# A nanobody against an Ltp family lipoprotein

The target is an Ltp family lipoprotein from Nocardioides, possibly a single domain of it.

Target sequence: MTASQENAIKSAESYLDMSGFSRQGLIDQLSSQYGDDYPRADAIFAVNHLDVDWNAEAVESAESYLDMSGFSRQGLIDQLSSQYGDQYTVAQATYAANKVGL

Starting nanobody, numbered sequentially along the chain: DVQLVESGGGLVQPGGSLRLSCAASGRTSPIDSMGWFRQAPGKEREFVVAIRWDGIIKDAVSLEGRFTISRDNAKNTVYLQINSLRPEDTAVYYCASSERFLLSGVDLPELWDYWGQGTLVTVSS

Predicted complex (target, then binder):
């Protein structure tokens, strides 16, 4: 692995410890000019290397939202799957809503 | 509705530091995104930094880490620490908040629902 790839993995691990992330949301956090500004290929490499359970991340995000606020089922799914929100797939967002009892 | 009030702007010398504050009122929920934009004379409003309720930060790499955001959820207040000030940092600094949990599109002003009046930072040359 390159040094950039190793650092991207460490950064990805830190974000996952901090909050729930979708695959696309984590890639964007690592590679965006408003995030860590890693080369996008290195962000993708890091996220793929970690072999994350994205359904589990979606549940973590859903639980965090419900601890903070009330949501309708569709409202939670919309927040989890929005392109400006968490960017989970609709399937992952739906899985999470079911899992938390909505 | 949310009202945002910035404070802490002023005249500073190059290399100096300032701390801006933004107090939010009219909202008790700690779940929104808060951030800072700035507008220099003759330029468009530009994104500086934002923080989510969970502490995830987005910041403009072009500002080279000189701008640090922090948030006190108990006081509904965000702070912007500006270090190593340069004349090109002269601008009106605006606090903004969004009712959305923004993770992307933070640089798009239309995604931010509430704005403060702005506080002027002038860096002497």
């Amino acid at each position: 692995m390159t040094a950039s790839q190793e650092n991207a993995i460490k950064s990805a691990e830190s974000y996952l410890d901090m909050s729930g992330f979708s695959r696309q949301g984590l890639i964007d956090q690592l590679s965006s000019q408003y995030g860590d500004d890693y080369p996008r290929a290195d962000a993708i490499f890091a996220v793929n290397h970690l072999d994350v359970d994205w359904n589990a991340e979606a549940v973590e995000s859903a639980e965090s939202y419900l601890d903070m606020s009330g949501f309708s089922r569709q409202g939670l799914i919309d927040q989890l799957s929005s392109q400006y929100g968490d960017q989970y797939t609709v399937a992952q967002a739906t899985y999470a809503a079911n899992k938390v009892g909505l | 509705d949310v009202q945002l009030v910035e404070s802490g702007g002023g005249l500073v010398q190059p290399g100096g530091s300032l701390r801006l504050s933004c107090a939010a009122s009219g909202r008790t929920s700690p779940i929104d995104s808060m951030g800072w934009f700035r507008q220099a004379p003759g330029k468009e409003r530009e994104f500086v930094v934002a923080i989510r309720w969970d502490g995830i930060i987005k910041d403009a790499v072009s500002l080279e880490g000189r701008f640090t955001i922090s948030r006190d959820n108990a006081k509904n207040t965000v702070y912007l620490q500006i270090n190593s000030l340069r004349p090109e940092d002269t601008a009106v600094y605006y606090c903004a908040s969004s009712e959305r949990f923004l993770l992307s599109g933070v640089d798009l002003p239309e995604l931010w629902d509430y704005w403060g009046q702005g506080t002027l930072v002038t860096v002497s040359s």

All structures and binding effects described here are predicted by computer, not measured in a lab.

## The CDR loops and their partners

The first design makes three changes to the starting nanobody, our initial reference: Trp53Ser + Gly105Phe + Leu108Met. Trp53, in CDR2, rests against the target's Ser64, Tyr65 and Met68. In CDR3, Gly105 grazes the target's Tyr84 and Leu108 leans on it. The computed result is weaker binding, and the design is dropped. No reliable bound structure emerges. Stripping a large ring from a helical surface could be costly, but any of the three changes might be responsible.

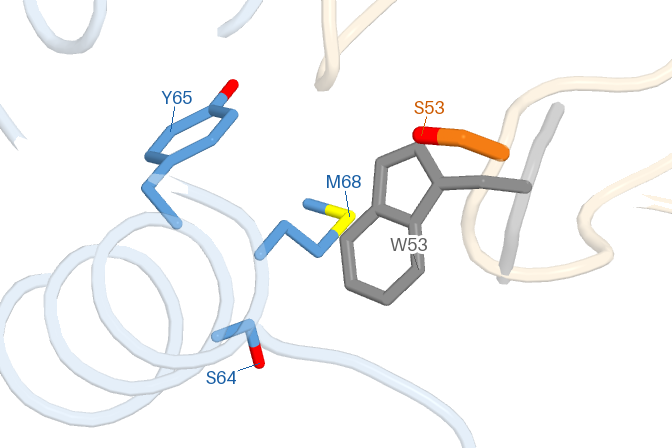
Trp53Ser beside the target's Ser64, Tyr65 and Met68, with the old side chain in gray, the new one in orange and target residues in blue. These views use one predicted model apiece and draw its polar contacts as dashes; the text follows the consensus of the predictions, so the two can differ.

Next is Ile31Leu + Arg52Leu + Lys58Arg. Ile31, in CDR1, only brushes the target's Met68. In CDR2, Arg52 forms a salt bridge with the target's Asp86, while Lys58 hydrogen-bonds to its Gln29 and lies against both Gln29 and Tyr34. This set weakens predicted affinity and is not kept. The binding mode becomes uncertain. Leucine cannot pair with a carboxylate, which makes Arg52Leu a suspect, though it is not tested alone.

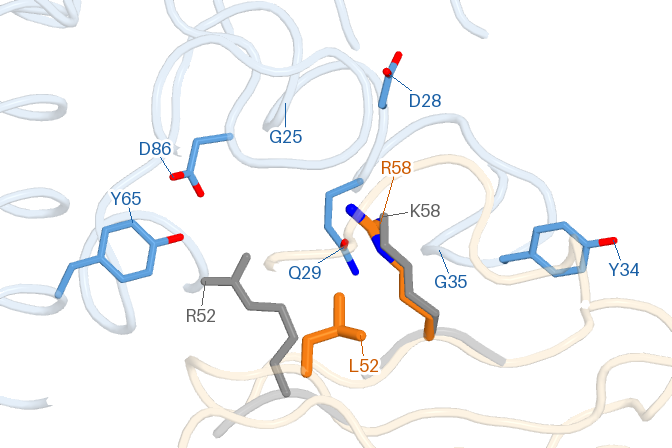
Lys58Arg and Arg52Leu overlaid on the reference pose, near target residues including Gln29, Tyr34 and Asp86.

Leu103Pro changes a CDR3 residue whose side chain touches the target's Phe21 and whose backbone hydrogen-bonds to that of the target's Tyr84. With proline here, the nanobody is expected to be a poorer binder than the reference, so leucine stays. The model finds no convincing placement. Proline lacks an amide hydrogen and restricts the backbone, so it may disrupt the pairing with Tyr84 while also offering Phe21 less surface.

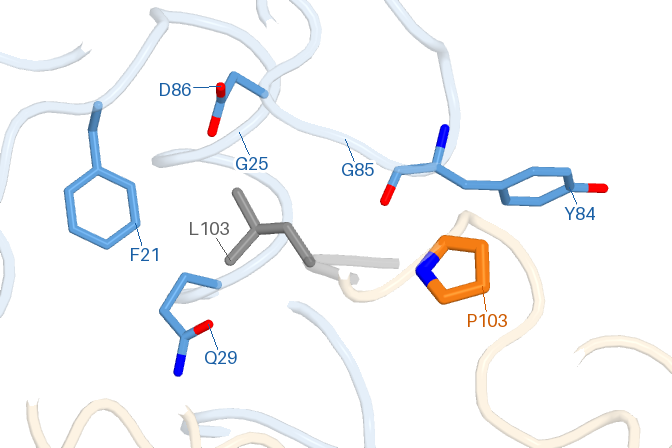
Leu103Pro overlaid on the reference pose, with target residues including Phe21 and Tyr84.

## CDR2 and its polar contacts

Lys58Tyr puts an aromatic ring in place of the lysine that meets the target's Gln29 and Tyr34. It makes predicted binding little different, and the reference stands. Tyrosine keeps the hydrogen bond and the packing, suggesting that a positive charge is not essential here. Elsewhere, the nanobody loses the salt bridge from Arg52 to the target's Asp86, the backbone bond from Ile57 to Gln29 and the contact from Leu103 to Phe21. The contacts do not explain why these losses cost so little.

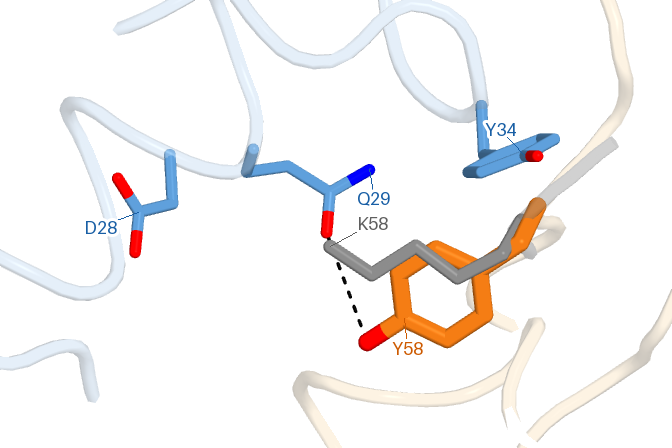
Lys58Tyr next to the target's Asp28, Gln29 and Tyr34.

Arg52Pro replaces only the arginine paired with the target's Asp86. Modelled binding under this change is impaired, and arginine is retained. No dependable complex is predicted. Proline removes the charge and may also distort CDR2. Since the previous design gets by without the salt bridge, the arginine may matter for more than that bond.

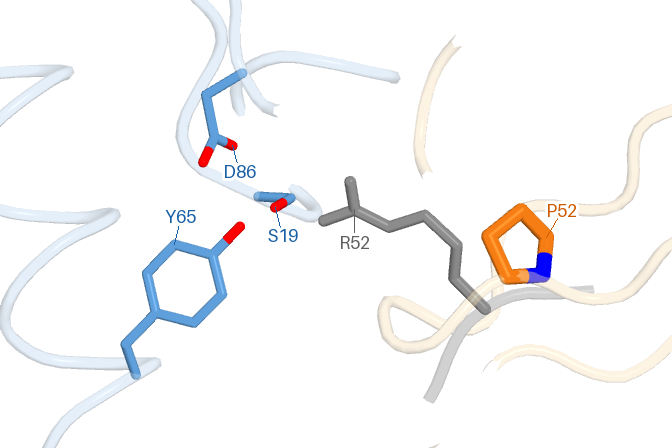
Arg52Pro with the target's Ser19, Tyr65 and Asp86.

## Around the target's Tyr34 and Tyr84

Gly55Thr + Asp59Gln + Ser104Thr spans CDR2 and CDR3. Gly55 skims the target's Met18, Asp59 pairs backbone to backbone with its Tyr34, and Ser104 hydrogen-bonds to the backbone of its Gln83. Computed binding is essentially unaltered, so the reference remains. Thr55 still makes only glancing contact, and Gln59 keeps the backbone pairing, which needs no particular side chain. Thr104 trades the Gln83 bond for packing on the target's Asp28 and a backbone bond with Tyr84, perhaps an even exchange.

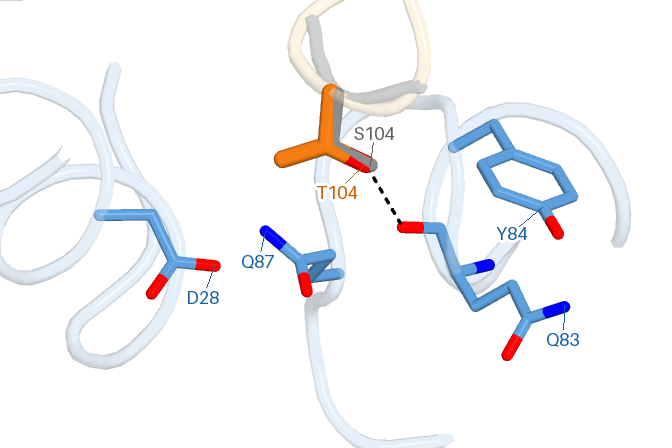
Ser104Thr among the target's Asp28, Gln83, Tyr84 and Gln87.

Gly105Val adds a side chain where the nanobody only just reaches the target's Tyr84. The change lowers predicted affinity and is discarded. It leaves no trustworthy structure to inspect. Valine branches right next to the backbone, and that may hinder the bend CDR3 needs at this point.

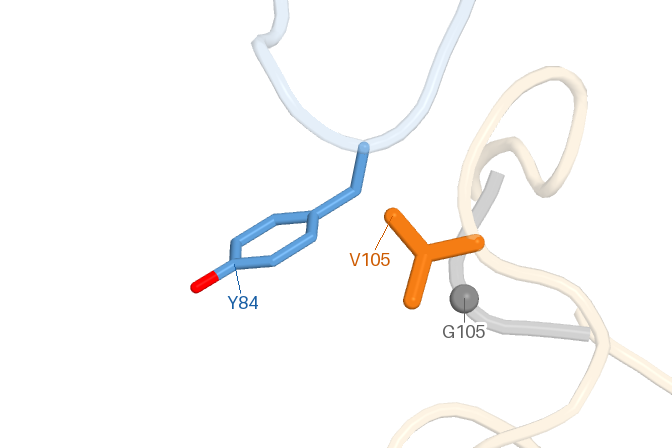
Gly105Val beside the target's Tyr84.

Gly105Pro + Val106Pro + Leu111Pro alters that glycine again, along with Val106, which sits against the target's Tyr34, and Leu111, which sits against its Tyr84. This nanobody is predicted to bind less well than the reference and is set aside. Its position on the target is unresolved. Three prolines could well reshape CDR3, though their separate effects are unknown.

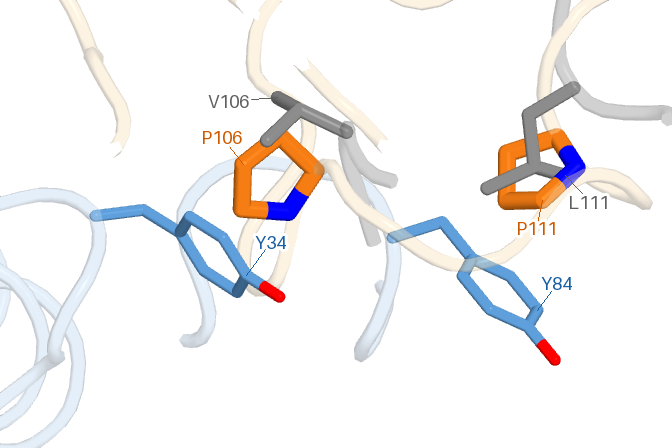
Val106Pro and Leu111Pro with the target's Tyr34 and Tyr84.

Val106Tyr enlarges one of the CDR3 side chains on the target's Tyr34. It makes predicted binding weaker, so valine stays. The prediction settles on no clear arrangement. The nanobody's Phe47, Lys58, Ala60 and Asp107 already surround Tyr34, and there may be no room for another ring.

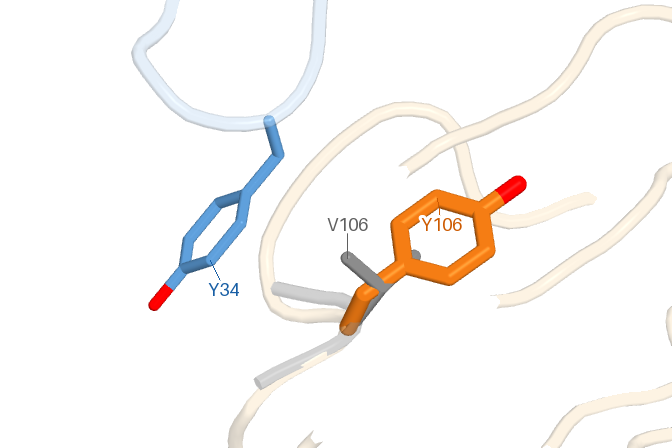
Val106Tyr next to the target's Tyr34.

## The target's Tyr65, Gln79 and Gln83–Asp86 loop

In Trp53Phe + Arg100Leu + Ser104Asn, the outgoing tryptophan covers the target's Ser64, Tyr65 and Met68. Arg100, in CDR3, has no steady partner, and Ser104 bonds to the backbone of the target's Gln83. Predicted binding is improved, and this design becomes the reference.

Phe53 holds on to Tyr65 and Met68, while Leu100 lightly touches the target's Gln79 and Tyr84. Asn104 keeps the Gln83 bond and adds both a backbone bond and packing with Tyr84. An amide is a plausible match for exposed loop backbone, but the gain belongs to the three changes together.

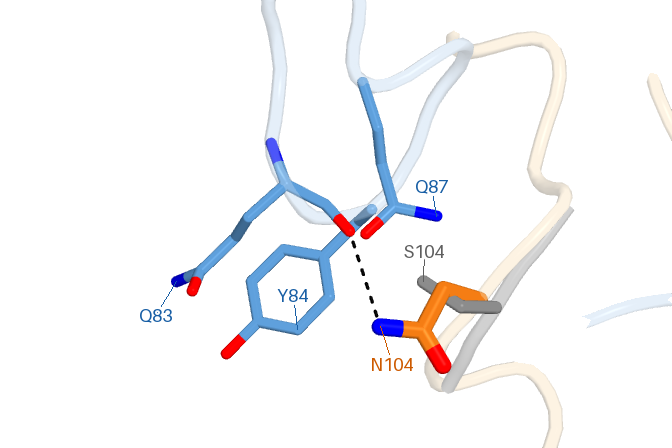
Ser104Asn with the target's Gln83, Tyr84 and Gln87.

Phe101Leu trims a CDR3 ring that contacts the target's Tyr65, Phe71 and Gln79, at a position whose backbone also hydrogen-bonds to Gln79. Computed binding is about the same, and the change is not adopted. Leucine loses Phe71 but keeps the rest, which suggests that the aromatic ring contributes little.

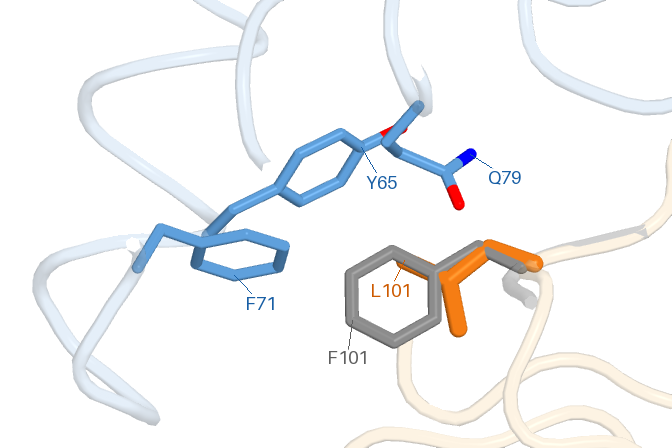
Phe101Leu near the target's Tyr65, Phe71 and Gln79.

Arg52Glu reverses the charge facing the target's Asp86, the arginine's salt-bridge partner. Predicted affinity falls sharply, and the reference is unchanged. No credible complex forms in the model. Glutamate would put one carboxylate near another on an already acidic target, so repulsion probably adds to the cost of losing arginine.

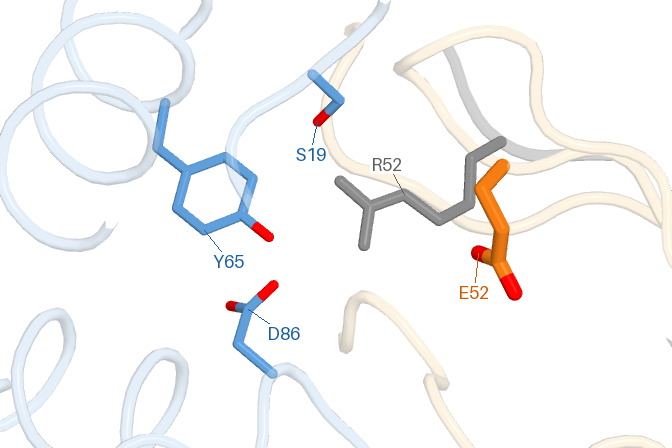
Arg52Glu overlaid on the reference pose, with the target's Ser19, Tyr65 and Asp86.

Phe101Ser puts a small polar residue in place of the ring that touches the target's Tyr65, Phe71 and Gln79. The result is expected to be a better binder, and it takes over as the reference. Ser101 retains the Tyr65 contact and the backbone bond to Gln79, and the nanobody's Phe53 now also reaches the target's Ser64. Lost packing does not explain a gain, but a smaller side chain may let the neighbouring loops settle more comfortably.

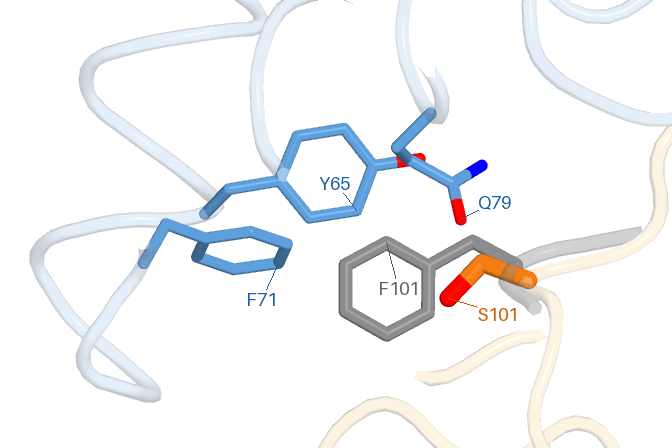
Phe101Ser near the target's Tyr65, Phe71 and Gln79.

## Across the CDR2 and CDR3 surface

Phe53Met + Lys58Ser + Ser101Leu touches three contact points. Phe53 lies on the target's Ser64, Tyr65 and Met68, Lys58 on its Gln29 and Tyr34, and Ser101 by its Tyr65 and Gln79. The combination makes modelled binding much weaker and is rejected. No firm binding geometry emerges. It removes a ring, shortens a hydrogen-bonding side chain and undoes the serine gain, so the cost could be shared.

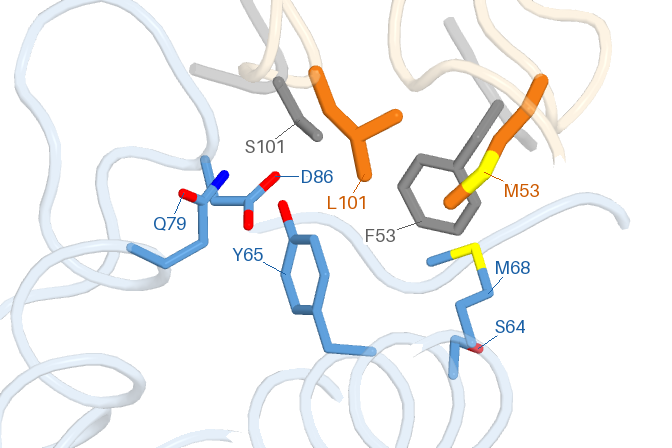
Ser101Leu and Phe53Met with target residues including Tyr65, Met68 and Gln79.

Asp54Asn + Asp59Val + Gly105Asp changes the CDR2 aspartate that hydrogen-bonds to the target's Ser19, the residue paired with its Tyr34 backbone, and the glycine near its Tyr84. Binding is predicted to be preserved, and the reference stays.

Asn54 keeps the Ser19 bond and adds packing there, Val59 keeps the backbone pairing, and Asp105 rests on Tyr84. Position 105 can therefore take a side chain, at least in this company. Elsewhere, the nanobody's Ser101 gains a hydrogen bond to Gln79 and Leu103 reaches Gly85. Its Phe53, Leu100 and Ser101 slip off Ser64, Tyr84 and Tyr65 respectively, so gains and losses may cancel.

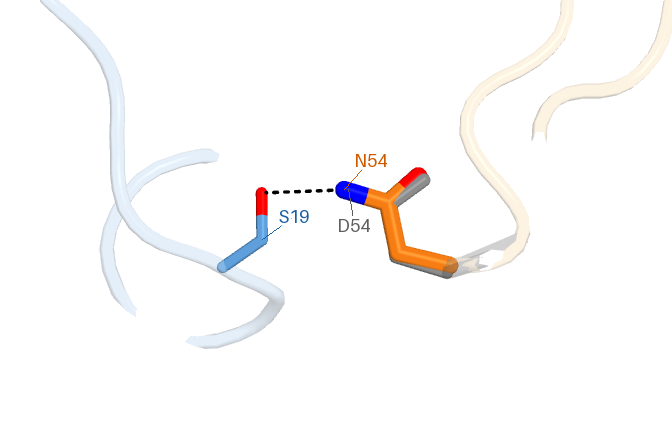
Asp54Asn beside the target's Ser19.

Leu100Met swaps a CDR3 leucine, which in the current reference leans on the target's Tyr84, for a longer, unbranched side chain. Computed binding is tighter, making this the new reference. Met100 spreads across the target's Ser82, Tyr84 and Gly85, and the nanobody's Asp54 picks up packing with Ser19. Methionine's reach and flexibility probably let it follow this loop more closely than leucine can.

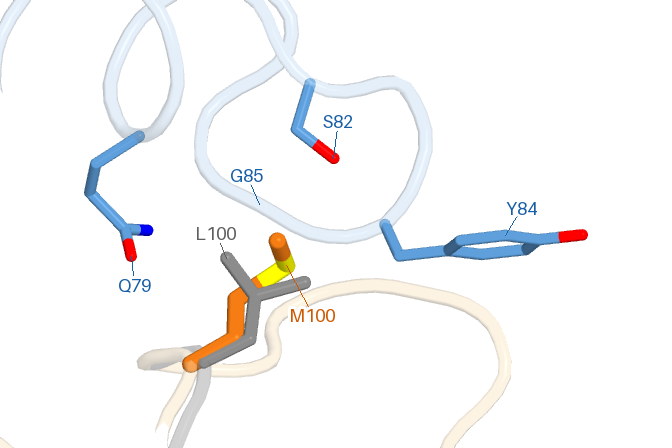
Leu100Met with the target's Gln79, Ser82, Tyr84 and Gly85.

Phe53Ser + Lys58Tyr + Val106Thr replaces the ring on the target's Ser64, Tyr65 and Met68, the lysine on its Gln29 and Tyr34, and the valine on Tyr34. The set greatly weakens predicted affinity and is not carried forward. The model cannot place it with confidence. Lys58Tyr was tolerated alone in the starting nanobody, so suspicion falls on the nonpolar surface lost at 53 and 106, without singling out either.

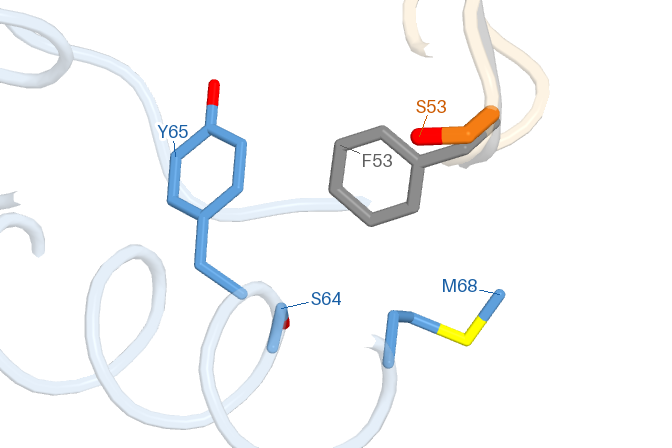
Phe53Ser overlaid on the reference pose, with the target's Ser64, Tyr65 and Met68.

## What this target wants

The best design carries Trp53Phe + Arg100Met + Phe101Ser + Ser104Asn. It is predicted to bind far better than the starting nanobody, with moderate confidence in the modelled interface.

Final sequence: DVQLVESGGGLVQPGGSLRLSCAASGRTSPIDSMGWFRQAPGKEREFVVAIRFDGIIKDAVSLEGRFTISRDNAKNTVYLQINSLRPEDTAVYYCASSEMSLLNGVDLPELWDYWGQGTLVTVSS

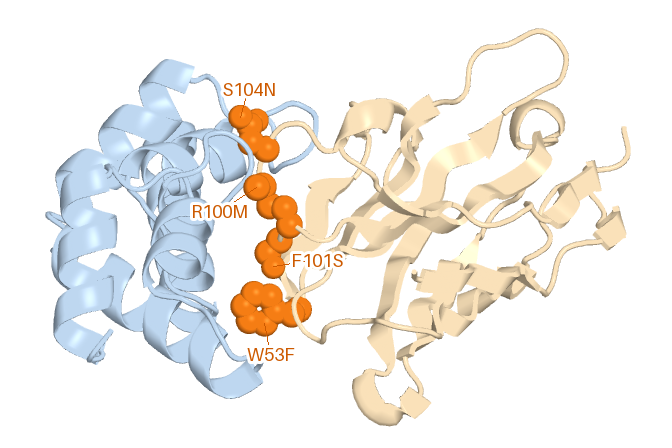
The whole final complex, with the target in pale blue, the nanobody in pale orange and the side chains that differ from the start as orange spheres.

In CDR2, the predictions favor arginine at 52, opposite the target's Asp86, and an aromatic ring at 53 over its Tyr65 and Met68. Every design lacking either fares worse, although position 53 is never changed alone. Position 58 accepts lysine or tyrosine, both long enough to bond to the target's Gln29 and lie against Tyr34. Position 59 works through its backbone and tolerates varied side chains.

In CDR3, they favor flexible methionine at 100 and small serine at 101. Leucine at 103 and asparagine at 104 hold the backbone of the target's Gln83–Tyr84 loop, and compact valine at 106 fits beside its Tyr34.

The changes to avoid, on these predictions, are an acid at 52, proline at 52 or 103, valine at 105 and a bulky ring at 106.